The target was the EKC/KEOPS complex subunit Tprkb-like protein from Psyllidae. Its binding site was a mostly helical surface of hydrophobic and charged side chains, bordered by a strand and loops.

Target sequence: MIDNIHQTPLENKSHIAYQVLLTNVKNTKQLRELIFANQLNCCLIKPKLIVDPWIVSVAANRALESELANTMITKSIYTETLYNLSSSKNISESLKQFSVQDDESDVLAMVITCDVTGEEMGNVIKQIEGNIVPIEKLKDIVDEKLVCKLHGINEKELKVSDLSNSVLAHMSYKEFK

Starting minibinder, 63 residues: DIEEIILLIITAPSESDARRLIKKYRDKLEKKVGPEKFEFHARLLVLAFSFRRFRNRGRFRRR

The predicted pose of the binder on its target:
Amino acid sequence: MIDNIHQTPLENKSHIAYQVLLTNVKNTKQLRELIFANQLNCCLIKPKLIVDPWIVSVAANRALESELANTMITKSIYTETLYNLSSSKNISESLKQFSVQDDESDVLAMVITCDVTGEEMGNVIKQIEGNIVPIEKLKDIVDEKLVCKLHGINEKELKVSDLSNSVLAHMSYKEFK
Amino acid sequence: DIEEIILLIITAPSESDARRLIKKYRDKLEKKVGPEKFEFHARLLVLAFSFRRFRNRGRFRRR
């Protein structure tokens, strides 16, 4: 039953980032409460802001590197991933923008773990009351105009770059400000 | 101008070209963030090529 799980081995070779796209999620508020209570260990990302799963994998890899280097600026690897997805240097704004909210029903769930079996992501999925869909359906959910607005990507830039590369550039640019 | 440099790096035709561009613009980029942070961020830009490559294949039968 746990098909359509996207997996990306991270650079340190001991961790994998797992991603699952879900729709019609009915218990987002409960999931957020469990995460705040440290009873559910995952990241719940707004799919409408994610152009491609590999962008999340880059942000997750960055968060893991910061955790291992003891240079994280947020309280967990998952809040650090949300921060890394954003073009904003404001932590609270970044988390609010990219984390699913109580009333949202489209969810991109992400787990960073040493577990190569997928069991940890499977346990997270069991707590989500929604429909697992192929990760390729992300392109039907993403709001590209909103993505451009949030990252400050204009038409001139898109003539010479695709949106995924532009998002990565703007995520990277904030650290050079 | 920094934003344009980073976009140029990200859109390079190959990882080798991206590394060349990072070296070419090192002084300007490093001046903004310092040498320790520069190396860390430069690695992120290069690693994106690896992650994009896996997306484009769809399978991992060969590396």
């Amino acid at each position: 039953m746990i098909d359509n799980i996207h997996q990306t081995p991270l650079e340190n070779k001991s961790h994998i980032a797992y991603q699952v796209l879900l729709t019609n999620v009915k218990n987002t508020k409960q999931l957020r409460e469990l995460i705040f209570a440290n009873q559910l260990n995952c990241c719940l990302i707004k799919p409408k802001l994610i152009v491609d799963p590999w962008i999340v994998s880059v942000a997750a890899n960055r968060a893991l590197e910061s955790e291992l280097a003891n240079t994280m600026i947020t309280k967990s690897i998952y809040t650090e991933t949300l921060y890394n997805l954003s073009s904003s240097k404001n932590i609270s704004e970044s988390l609010k923008q990219f984390s699913v909210q109580d009333d949202e029903s489209d969810v991109l769930a992400m787990v960073i773990t040493c577990d190569v079996t997928g069991e940890e992501m499977g346990n997270v999925i069991k707590q989500i009351e929604g429909n697992i869909v192929p990760i390729e359906k992300l392109k039907d959910i993403v709001d590209e105009k909103l993505v451009c607005k949030l990252h400050g990507i204009n038409e001139k830039e898109l003539k010479v770059s695709d949106l995924s590369n532009s998002v990565l550039a703007h995520m990277s640019y904030k650290e050079f400000k | 101008d920094i934003e344009e440099i980073i976009l140029l790096i990200i859109t390079a035709p190959s990882e080798s070209d991206a590394r060349r561009l990072i070296k070419k613009y090192r002084d300007k980029l490093e001046k903004k963030v310092g040498p320790e942070k520069f190396e860390f961020h430069a690695r992120l830009l290069v690693l994106a090529f690896s992650f994009r490559r896996f997306r484009n294949r769809g399978r991992f039968r060969r590396r």

Binder helix 1 lay against target N165, L168, A169, Y173 and F176, and helix 2 also met F176. Helix 3 reached from target F176 and E65 to W54 and D52. All structures and effects on binding described here came from computation, not experiment. Each design was compared with the parent sequence, meaning the best one up to that point.

## Design 1: F51→W/R55→Y

In binder helix 3, F51 rested against target T8, W54, V58 and N61, while R55 contacted target W54 and formed a salt bridge with D52. Predicted binding after F51→W/R55→Y was weaker, and the parent sequence was kept. The variant could not be placed reliably. The bulkier ring, the lost positive charge or both may have been responsible.

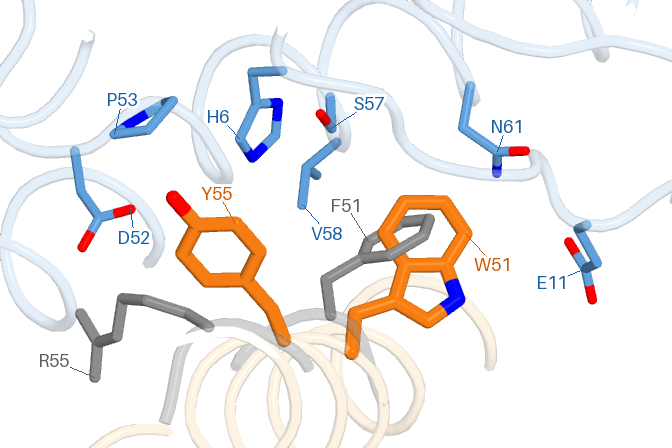
F51→W/R55→Y near target D52, V58 and N61, with old side chains gray, new ones orange and target residues blue. These views use one predicted model apiece and draw its polar contacts as dashes; the text counts only contacts that most of the models share.

## Design 2: A48→P

Here A48→P was examined, at a helix 3 position that only grazed target W54 and L168. Modelled binding was greatly diminished, and the mutation was dropped. No dependable arrangement emerged, plausibly because proline lacks the backbone NH needed for helical hydrogen bonding.

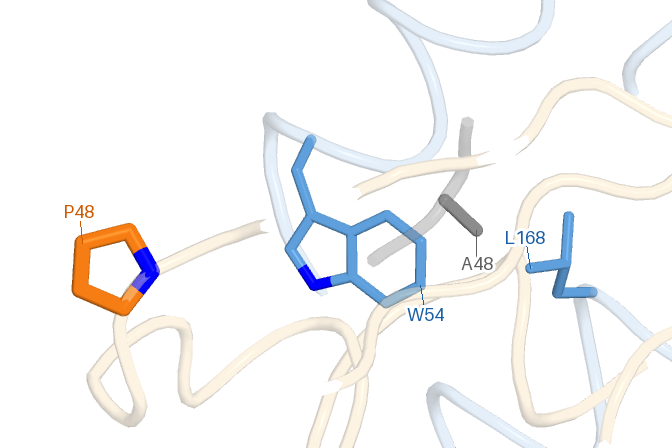
A48→P, overlaid on the parent's pose, beside target W54 and L168.

## Design 3: L45→E

Binder L45, in helix 3, made marginal contact with target S172. Relative to the parent sequence, L45→E was predicted to be detrimental and was not retained. Its contacts were uncertain, but a charge may be costly in a partly buried position.

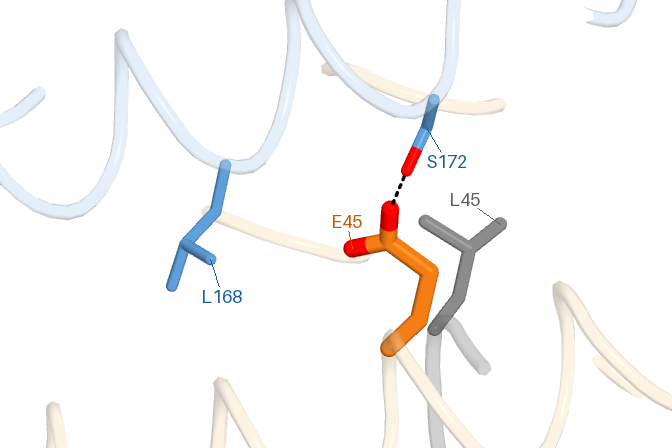
L45→E with target L168 and S172.

## Design 4: F51→I

This mutation replaced the binder ring lying against target T8, W54, V58 and N61. Owing to F51→I, the modelled complex strengthened, and this design became the parent sequence.

I51 kept those partners and added target S57. Elsewhere, binder L7 gained target A169, binder F40 moved from target E65 to S66 and T71, and binder I10 and R52 lost packing against target N165 and W54, respectively. A compact, branched side chain probably fitted this patch better, letting the helices resettle.

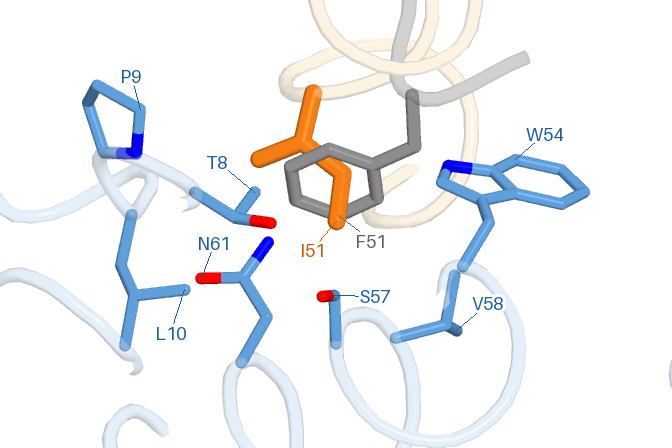
F51→I among target T8, W54, S57, V58 and N61.

## Design 5: R52→V

Binder R52, in helix 3, now only brushed target W54. R52→V was flagged as probably much looser than the parent sequence in the prediction, and was set aside.

V52 scarcely reached target N165 and L168, and the binder shifted. Backbone hydrogen bonds from binder L44 to target R62 and binder L47 to target N61 disappeared, although binder R55 gained a hydrogen bond to target S164. The shift may have mattered more than the local contacts in this sequence.

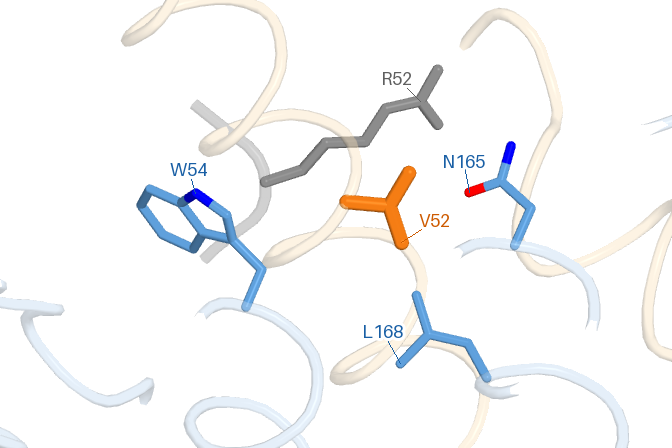
R52→V near target W54, N165 and L168.

## Design 6: I51→G

Binder I51 nestled among target T8, W54, S57, V58 and N61. When I51→G was made, predicted binding went down sharply, so isoleucine stayed. No credible placement was found. Glycine presumably left the hydrophobic patch uncovered and made helix 3 more flexible.

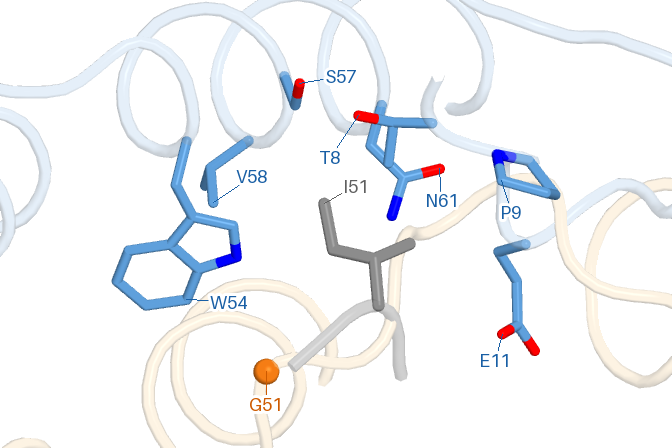
I51→G, superimposed on the parent's pose, with target T8, W54 and V58.

## Design 7: E3→D

In binder helix 1, E3 leaned against target Y173. Computed binding after E3→D was far weaker, and glutamate was kept. The new contacts were unresolved. Because the charge was unchanged, aspartate's shorter reach or lower helix propensity was the likelier cause.

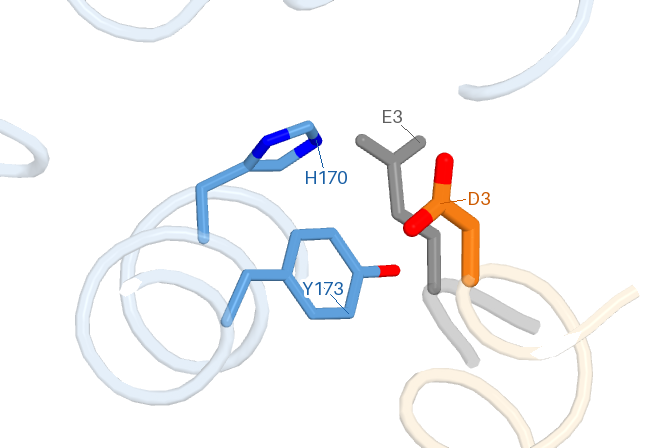
E3→D beside target H170 and Y173.

## Design 8: L45→Y

Here L45→Y was examined, with the binder's leucine now touching target F176. Predicted binding was greatly diminished, leaving the parent sequence unchanged. The variant had no reliable binding geometry. Together with the glutamate result, this suggested that the position suited a moderately sized, nonpolar side chain.

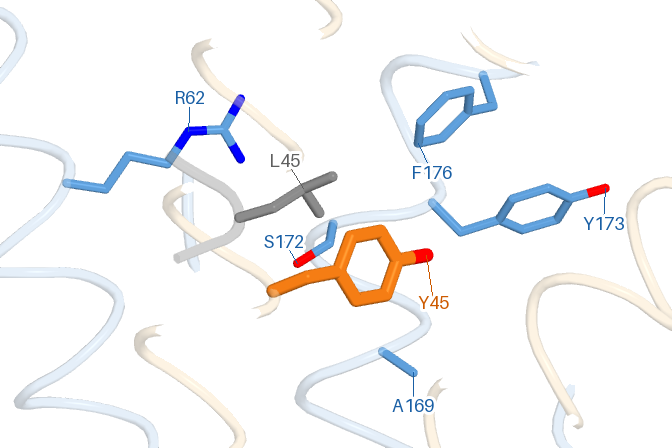
L45→Y near target R62, S172 and F176.

## Design 9: R43→W

Binder R43, in helix 3, lay against target E65 and formed a salt bridge with it. R43→W was predicted to be strongly detrimental relative to the parent sequence and was discarded. Its placement was uncertain, but a neutral, bulky ring probably could not replace the charge pairing.

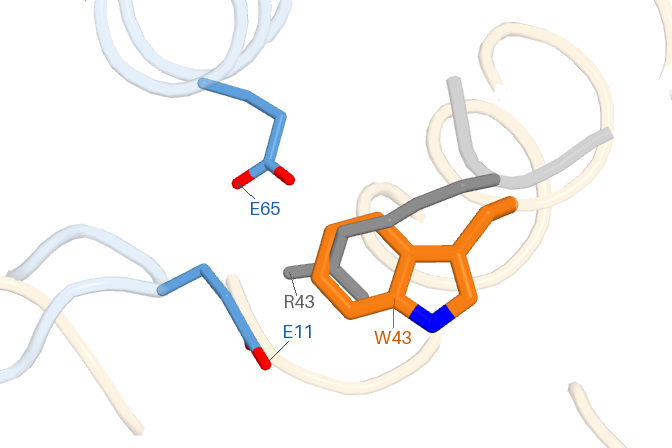
R43→W, laid onto the parent's pose, with target E11 and E65.

## Design 10: L29→H/L47→P

Binder L29, in helix 2, touched target F176. Binder L47, in helix 3, contacted target E11, R62 and E65, with a backbone hydrogen bond to N61. Owing to L29→H/L47→P, the modelled complex weakened greatly, and neither mutation was kept. No trustworthy arrangement resulted. Proline may have distorted the helix and histidine may have spoiled nonpolar packing, but their effects were not separated.

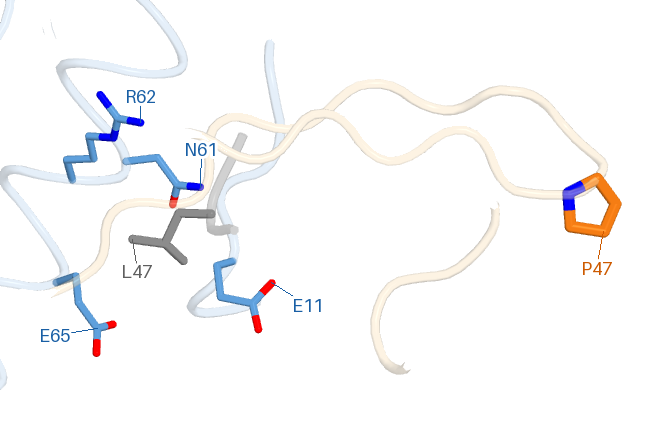
L47→P, overlaid on the parent's pose, near target E11, N61, R62 and E65.

## Design 11: H41→E

Binder H41, in helix 3, sat against target E175 and F176. The prediction flagged H41→E as probably tighter than the parent sequence, and it was carried forward.

E41 preserved that packing and formed a salt bridge with target R62. It lay near the like-charged target E175, which in turn gained a salt bridge with binder K37. Binder I2 and I10 picked up target F176 and N165, respectively, while binder F40 and R43 lost some packing. The new charge pairs plausibly outweighed the repulsion.

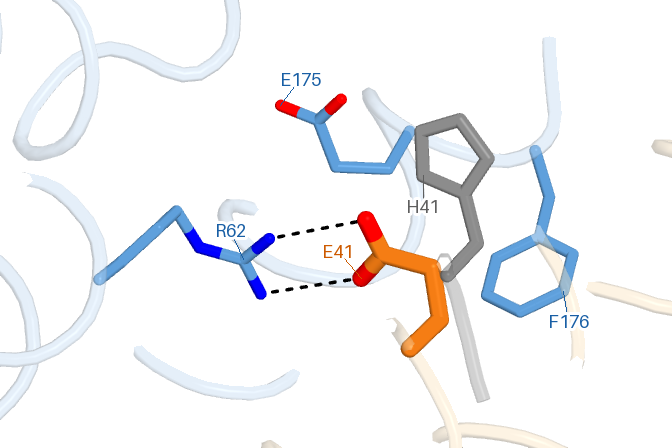
H41→E with target R62, E175 and F176.

## Design 12: R43→Y

Binder R43 still formed its salt bridge with target E65. Predicted binding after R43→Y was far weaker, so arginine remained. The variant could not be positioned with confidence. Tyrosine and tryptophan fared alike, suggesting that this acidic edge favored a flexible, positive side chain.

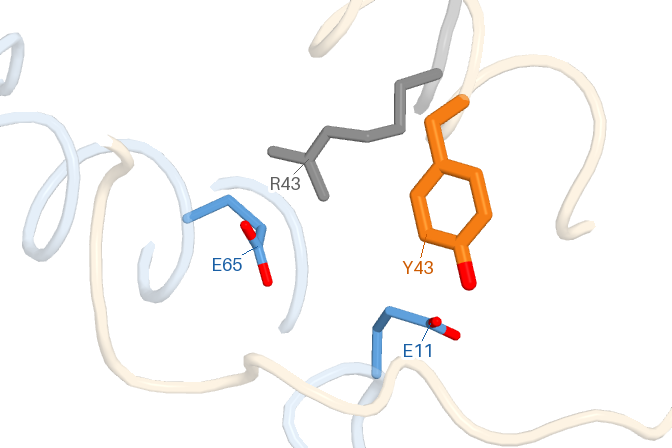
R43→Y, superimposed on the parent's pose, beside target E11 and E65.

## Design 13: I2→F

Here I2→F was examined, where the start of binder helix 1 met target Y173 and F176. Computed binding was severely diminished, and the mutation was rejected. No contacts could be assigned reliably, though a rigid phenyl ring may have crowded the target's aromatic side chains.

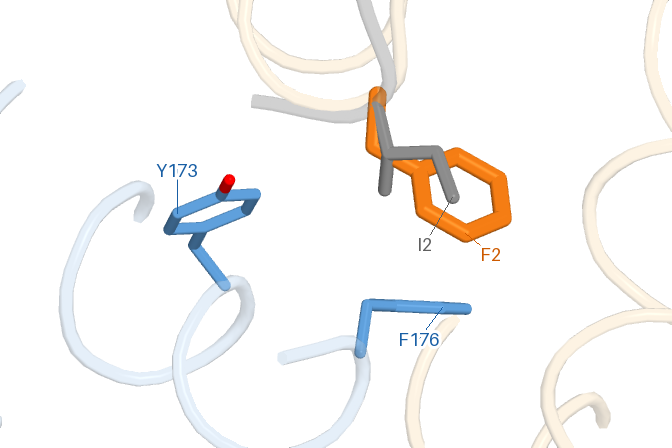
I2→F next to target Y173 and F176.

## Design 14: L47→Y

Binder L47 at this stage rested on target E11. Relative to the parent sequence, L47→Y was predicted to be beneficial and was adopted.

Y47 contacted target L10, E11 and N61 and hydrogen-bonded to the backbone of target P9. Binder R43 regained a salt bridge with target E11, although binder I51 lost target S57 and N61. Tyrosine probably suited this spot because its ring covered more surface while its hydroxyl reached the strand.

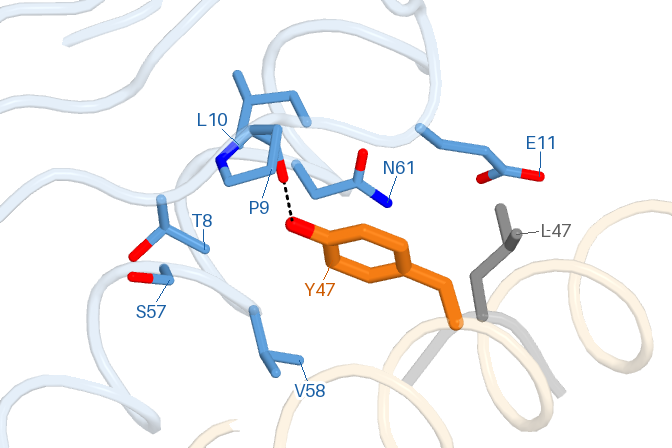
L47→Y among target P9, L10, E11 and N61.

## Design 15: K32→R/R52→V

Binder K32, in helix 2, touched target F176, and binder R52 now lay against target N165. When K32→R/R52→V was made, predicted binding went up, and both mutations entered the parent sequence.

R32 stayed against target F176 and added a hydrogen bond to its backbone, whereas V52 only skimmed target N165 and L168. Binder F54 gained target W54, and binder R55 hydrogen-bonded to target S164. R52→V alone had been strongly unfavorable in an earlier parent, so its effect may have depended on context. K32→R was never tested alone, and neither mutation could be credited separately.

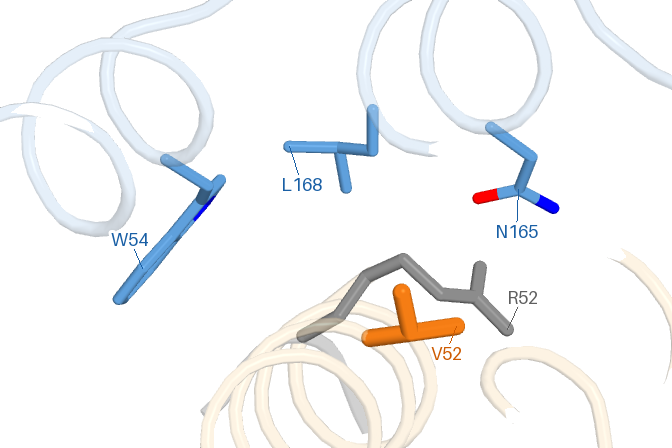
R52→V with target W54, N165 and L168.

## Design 16: I6→W/E41→R

Binder I6, in helix 1, was surrounded by target A169, S172, Y173 and F176. Binder E41 paired with target R62 and touched E175 and F176. Owing to I6→W/E41→R, the computed complex weakened greatly, and the parent sequence stood. No reliable placement was obtained. Tryptophan may have overfilled its space, or arginine may have repelled target R62, or both.

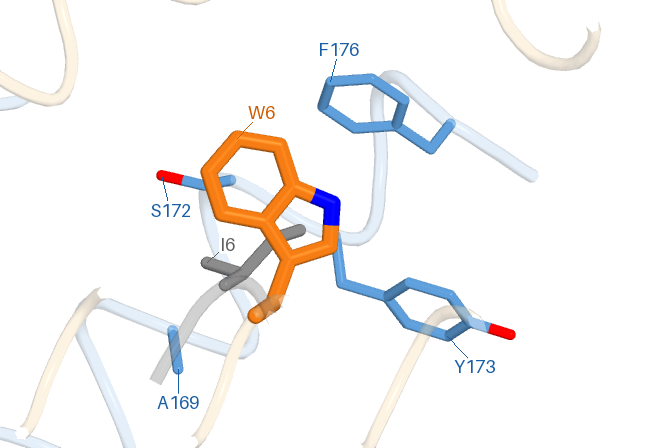
I6→W, laid onto the parent's pose, near target A169, S172, Y173 and F176.

## Design 17: A48→S

Binder A48 now sat against target V58. A48→S was flagged in the prediction as probably far looser than the parent sequence, so alanine was retained. The new contacts were indeterminate. Serine is more polar and, like proline, less favorable in a helix, which may explain the preference for alanine.

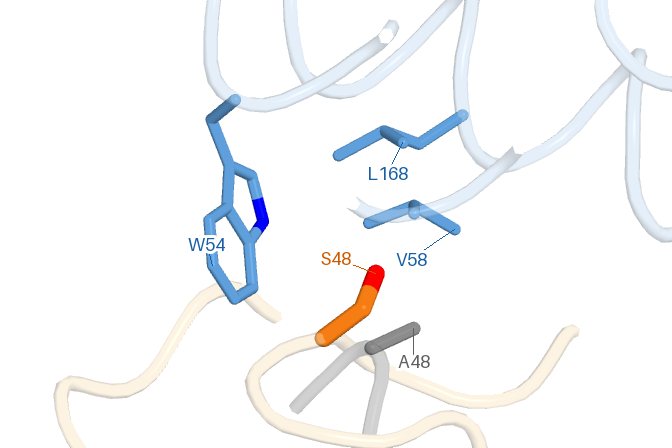
A48→S beside target W54, V58 and L168.

## Final design and target preferences

The best design carried K32→R/H41→E/L47→Y/F51→I/R52→V. It was predicted to bind far better than the starting sequence, with a confidently modelled interface.

Final sequence: DIEEIILLIITAPSESDARRLIKKYRDKLEKRVGPEKFEFEARLLVYAFSIVRFRNRGRFRRR

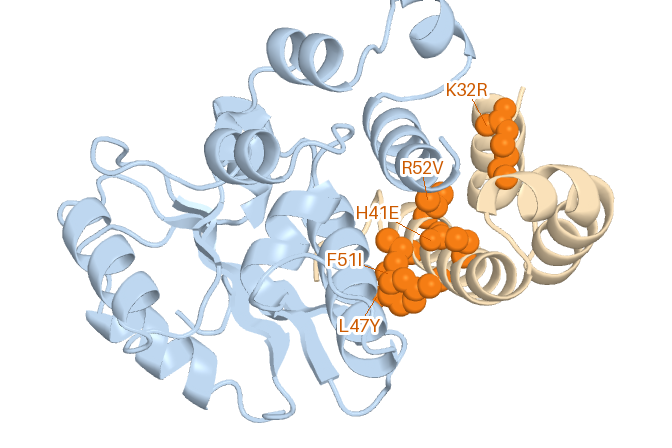
The final complex, with the target pale blue, the binder pale orange and side chains that differ from the start as orange spheres.

The predictions favored closely fitting aliphatic side chains on the target's hydrophobic patches. Binder I2, I6, L7 and I10 covered the target helix spanning N165 to F176, while binder L29 and V33 enclosed F176, joined by R32 bonding to its backbone. In helix 3, a small A48 and a branched I51 suited the surface around target V58 and W54. Leucine was preferred at binder position 45, glutamate over aspartate at position 3, and tyrosine at position 47, where it could reach the target backbone.

Around this core, the models favored complementary charges: binder K37 with target E175, binder E41 with target R62, binder R43 with target E11 and E65, and binder R55 with target D52 and D162, the latter also paired with binder R59.

The predictions disfavored the aromatic replacements tried at binder positions 2, 43 and 45, along with glutamate at 45, proline or serine at 48, and glycine at 51. Valine at 52 appeared acceptable only in some contexts, and the evidence against F51→W/R55→Y, L29→H/L47→P and I6→W/E41→R applied only to those pairs.